# Recognition of a DUF930 domain-containing protein by a nanobody

The target, a DUF930 domain-containing protein from Hyphomicrobiales, had this sequence: MRKMAFAILALACIAAQSPLHAASSRTDQMLKLSPETRLEQRCDARAMGSVGREHKGYKPDEFVAYAFADPVIRGNQIKAPGGAIRSGGKWYKLSYVCETTPDGLDVKSFAYQLGTEVPRSEWDEHYLVPR

The starting binder was a nanobody of 125 residues: EVQLVESGGGLVQPGGSLRLSCAASGVTSSSRLMGWFRQAPGKGREFVATHYSLGSLERTNYADSVKGRFTISRDNAGNSVYLQMNSLRAEDTAVYYCLFRYSDPSSGGEVSKYWGQGTQVTVSS

Numbering is sequential along each chain and follows no antibody scheme. All structures and binding changes were computational predictions, not experimental observations.

The target's site was largely acidic. A helix presented Glu36, Thr37, Glu40 and Asp44 to the binder's CDR2 loop. Nearby, a target loop carried Tyr66, Asp70 and Pro71, while target Tyr127 lay against both CDR and framework side chains. Each mutant was built from, and compared with, the best design so far, called the current lead.

## CDR2 and its neighbours

The first mutant combined Y52D, L99M and S103G. Binder Tyr52 had rested on target Tyr66 and Pro71 and, like Ser103, hydrogen-bonded to target Asp70; binder Leu99 had touched target Tyr127. The changes greatly decreased predicted affinity. No reliable binding geometry emerged, possibly because a carboxylate replaced an aromatic ring beside an acidic partner.

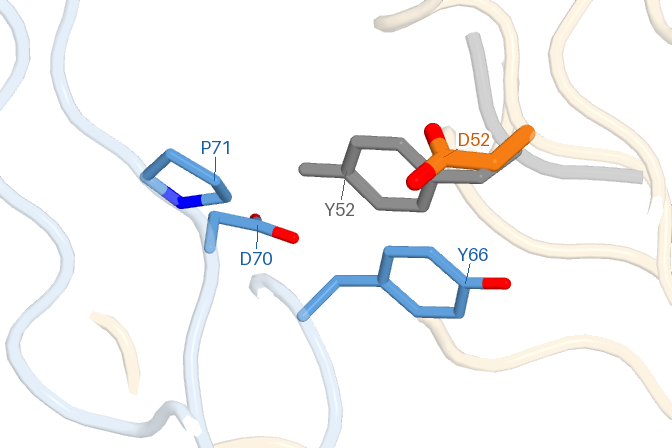
Y52D overlaid on the lead's pose near target Tyr66, Asp70 and Pro71, with the old side chain gray, the new one orange and target residues blue. Only one of the repeated predictions is pictured each time, with dashes for its possible hydrogen bonds; the text follows the consensus of the predictions, so the two can differ.

Next came L33M, S56A and L57Y. Binder Leu33 had contacted target Tyr66 and Tyr127, while Ser56 hydrogen-bonded to the start of the target helix and Leu57 lay along it. Modelled binding was far worse than that of the current lead. Binder Met33 kept its predecessor's contacts and Tyr57 hydrogen-bonded to target Glu40, but Ala56 lost the bonds to target Glu36 and Thr37, a plausible cost.

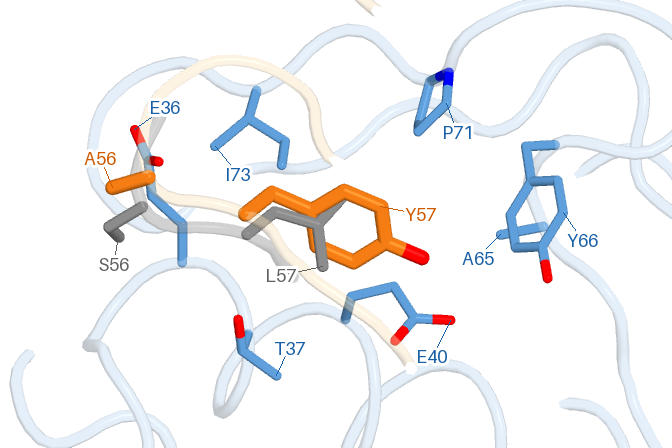
L57Y and S56A near target Glu36, Thr37, Glu40, Pro71 and Ile73.

G55L, S56G and L57A altered the same binder serine and leucine, plus a glycine that had grazed target Glu36. With these in place, predicted binding was weaker. Binder Leu55 reached target Glu36, but Gly56 lost the hydrogen bonds and Ala57 touched only target Thr37. The smaller residues probably loosened the loop's hold.

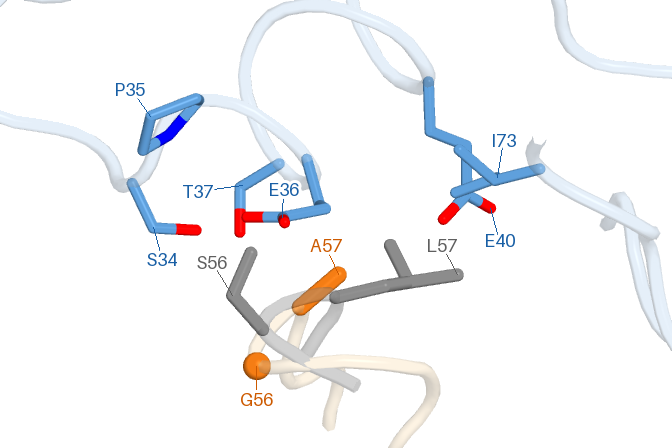
L57A and S56G near target Ser34, Glu36, Thr37 and Glu40.

S56K and L57V changed that helix-facing pair again, and S103I replaced a partner of target Asp70. Together they sharply lowered computed affinity. The binder could not be placed with confidence, leaving the cause unresolved.

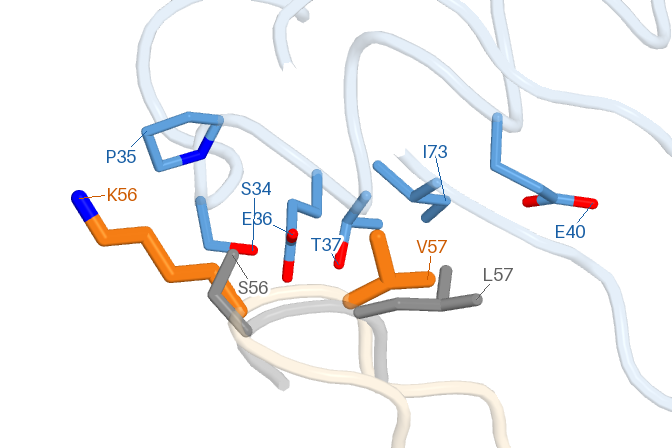
S56K and L57V overlaid on the lead's pose near target Glu36, Thr37 and Glu40.

## Around target Asp70

Y52M and R101Y replaced the binder's ring against target Tyr66 and an arginine that had formed a salt bridge with target Asp70 and leaned on Tyr127. Expected binding was much worse than that of the current lead. No dependable complex resulted; losing charge pairing and ring packing together may have been responsible.

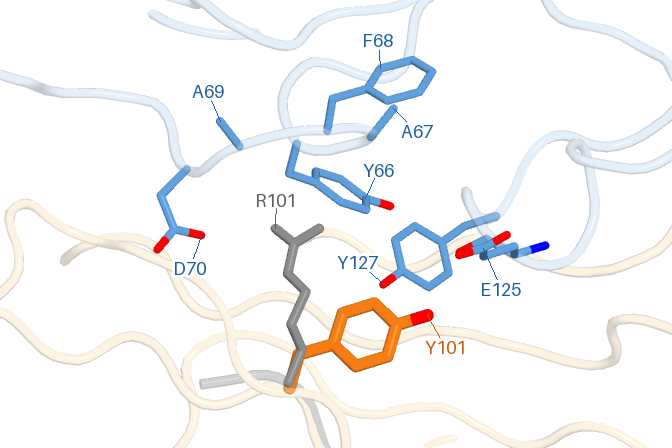
R101Y overlaid on the lead's pose near target Tyr66, Asp70 and Tyr127.

R32W and S112Y followed. Binder Arg32 had also paired with target Asp70, whereas Ser112 had no persistent contact. With both in place, predicted binding was stronger, and this mutant became the current lead. Neither new ring steadily touched the target. Instead, binder Ser31 gained a hydrogen bond to target Asp70, Arg101 gained one to target Tyr127, and Asn61 met target Val129, although some packing on target Asp124 and Tyr127 disappeared. The benefit seemed indirect and could not be assigned to either substitution.

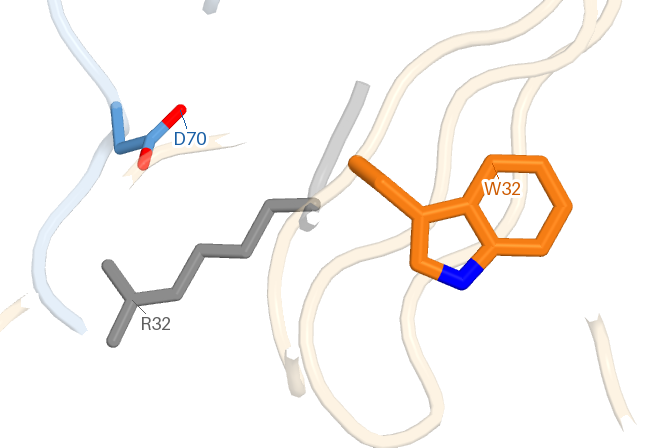
R32W shown with target Asp70.

## The start of the acidic helix

M34W, G55L and S56R changed a binder methionine without steady target contact, the glycine near target Glu36, and the serine bonded to target Ser34, Glu36 and Thr37. The combination increased predicted affinity, and all three were carried forward in the new lead. Binder Arg56 kept backbone hydrogen bonds to target Ser34 and Thr37, lay against target Pro35 and formed a salt bridge with target Glu36. Binder Leu55 also met that glutamate, while Trp34 made no lasting contact. Fuller coverage of the helix end probably helped. Charge alone was no guarantee, since lysine at 56 had fared poorly in different company.

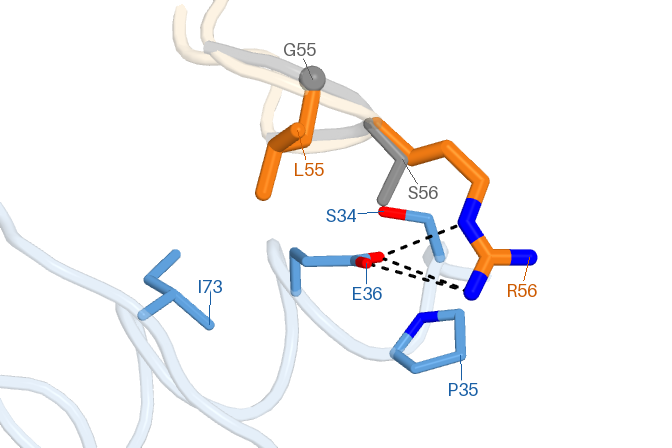
S56R and G55L near target Ser34, Pro35, Glu36 and Ile73.

## Across the helix and the Asp70 loop

L57D, R101H and S103T replaced the binder leucine lying on target Glu36, Thr37 and Glu40, along with partners of target Asp70. Computed binding was far worse than that of the current lead. No clear pose was found, perhaps because the mutant brought negative charge to the acidic helix while withdrawing positive charge from the loop.

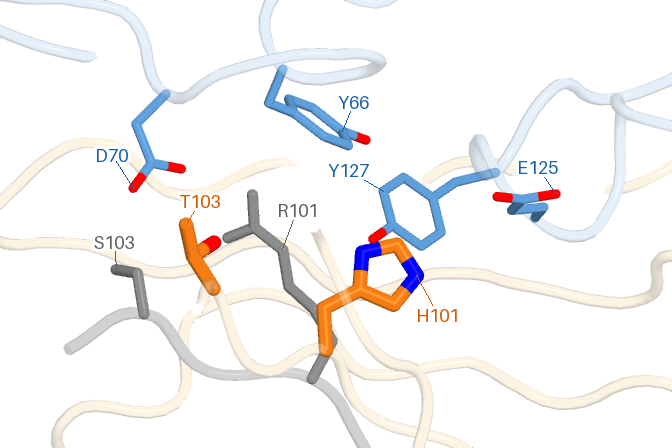
R101H and S103T overlaid on the lead's pose near target Asp70 and Tyr127.

Y52E was paired with R59E. Binder Tyr52 had engaged target Tyr66 and Asp70, and Arg59 had formed salt bridges with target Glu40 and Asp44. With both glutamates in place, predicted binding was much weaker. The binder's placement became uncertain, consistent with repulsion between like charges.

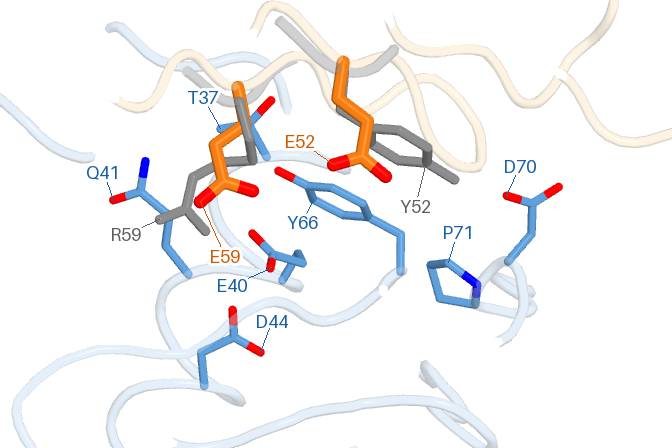
R59E and Y52E overlaid on the lead's pose near target Glu40, Asp44, Tyr66 and Asp70.

Y52S, R101K and S103R each replaced a side chain bonded to target Asp70. They greatly reduced modelled affinity, and no convincing complex emerged. Since net positive charge rose, the result suggested that shape and hydrogen-bond geometry mattered too.

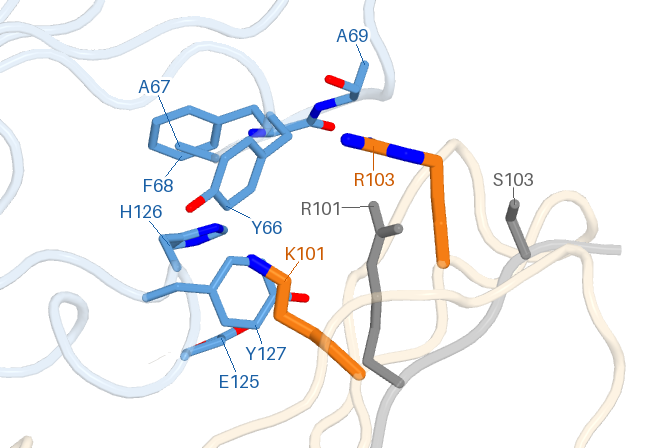
R101K and S103R overlaid on the lead's pose near target Tyr66, Glu125 and Tyr127.

L33I, L54G and R59K changed binder residues that had met, respectively, the target's Tyr66 and Tyr127, its Pro71, and its Glu40 and Asp44. Predicted binding fell far below that of the current lead. Without a trustworthy pose, the new glycine's effect could not be separated from those of the conservative exchanges.

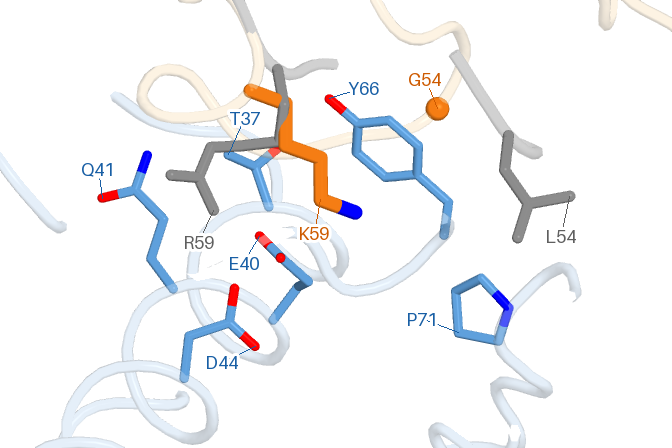
R59K and L54G overlaid on the lead's pose near target Glu40, Asp44 and Pro71.

Another mutant carried T50A, L55I and S103R. Binder Thr50 had skimmed target Tyr66 and Tyr127, Leu55 had touched target Glu36, and Ser103 had bonded to target Asp70. With these substitutions, expected binding was far weaker. No reliable arrangement emerged; arginine may have crowded a place suited to serine.

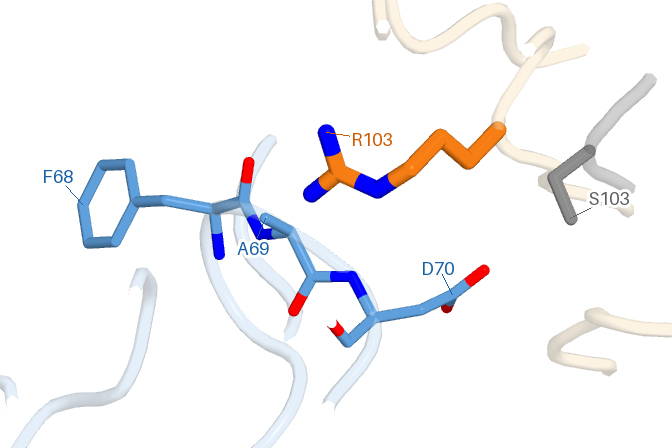
S103R overlaid on the lead's pose near target Phe68, Ala69 and Asp70.

## The tip and flank of CDR2

Y52H and R56G replaced the binder tyrosine beside target Tyr66 and Asp70 and the arginine paired with target Glu36. The changes steeply decreased predicted affinity. The pose was undetermined, though glycine could supply neither arginine's salt bridge nor its side-chain packing.

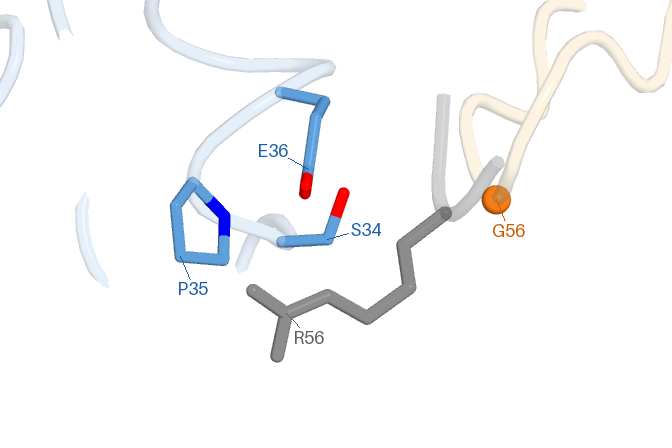
R56G overlaid on the lead's pose near target Ser34, Pro35 and Glu36.

R56N changed the same arginine, and D104S a binder residue without steady target contact. Modelled binding was worse than that of the current lead. Binder Asn56 still bonded to target Ser34 and touched Glu36, but the salt bridge and the contacts with target Pro35 and Thr37 were gone, which probably explained the decline.

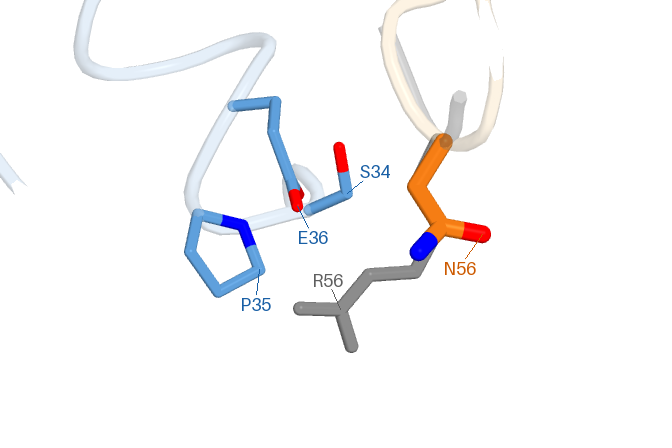
R56N near target Ser34, Pro35 and Glu36.

R56G and L57A shortened binder side chains that had covered the target helix from Pro35 to Glu40. With them in place, computed binding was much weaker. No well-defined complex remained, echoing the loosened hold seen earlier with glycine and alanine here.

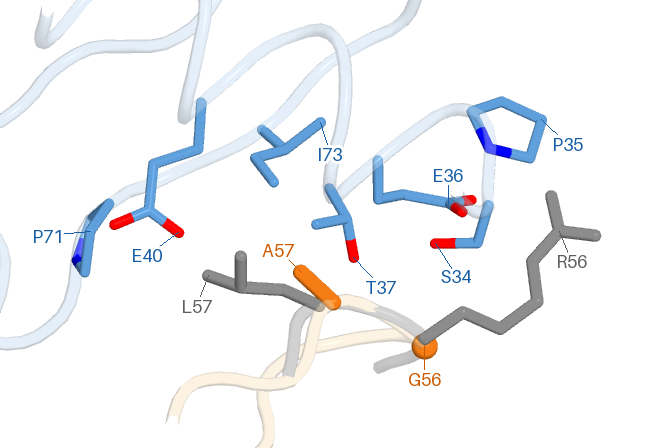
L57A and R56G near target Pro35, Glu36, Thr37 and Glu40.

T50E and L54M replaced the binder threonine at the edge of target Tyr66 and Tyr127 and the leucine on target Pro71. The pair greatly lowered predicted affinity. Binder Glu50 hydrogen-bonded to target Tyr66, and Met54 spread over target Asp70, Pro71 and Ile73. However, the pose shifted: binder Phe47 left target Leu128 and Pro130, and Arg101 lost its hydrogen bond to target Tyr127. Those losses, and perhaps partial burial of a charge, seemed to outweigh the local gains.

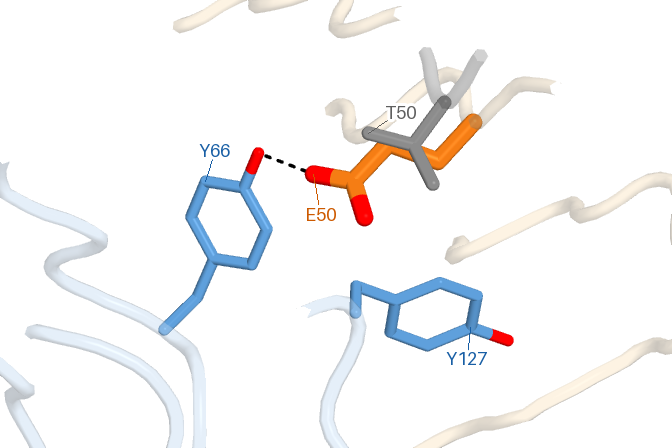
T50E near target Tyr66 and Tyr127.

## The whole interface

The best design carried R32W, M34W, G55L, S56R and S112Y, and was predicted to bind far better than the starting nanobody, with a confidently modelled interface.

Its sequence was: EVQLVESGGGLVQPGGSLRLSCAASGVTSSSWLWGWFRQAPGKGREFVATHYSLLRLERTNYADSVKGRFTISRDNAGNSVYLQMNSLRAEDTAVYYCLFRYSDPSSGGEVYKYWGQGTQVTVSS

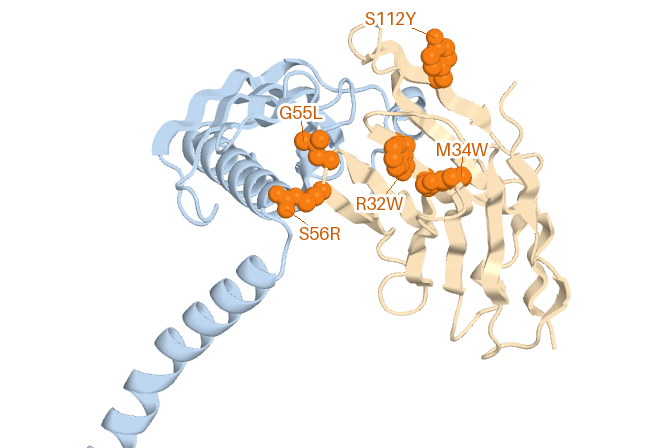
The final complex, with the target pale blue, the binder pale orange and side chains that differ from the start as orange spheres.

The predictions favored a binder that met the acidic helix with arginines at 56 and 59 and leucines at 55 and 57, while preserving backbone hydrogen bonds to target Ser34 and Thr37. Around target Asp70, they favored binder Tyr52 and Arg101 with small hydroxyl side chains at 31 and 103. Hydrophobic binder residues Leu33, Phe47 and Leu99 covered target Tyr127, and Leu54 covered target Pro71. Aromatic residues at binder positions 32, 34 and 112 accompanied the gains without steady contacts of their own.

Because substitutions always came in groups, these individual preferences remained inferences. The predictions disfavored mutants that put acidic residues at binder positions 50, 52, 57 or 59, trimmed the tip of CDR2 to glycine or alanine, or replaced binder Tyr52, Arg101 or Ser103, even with similar side chains.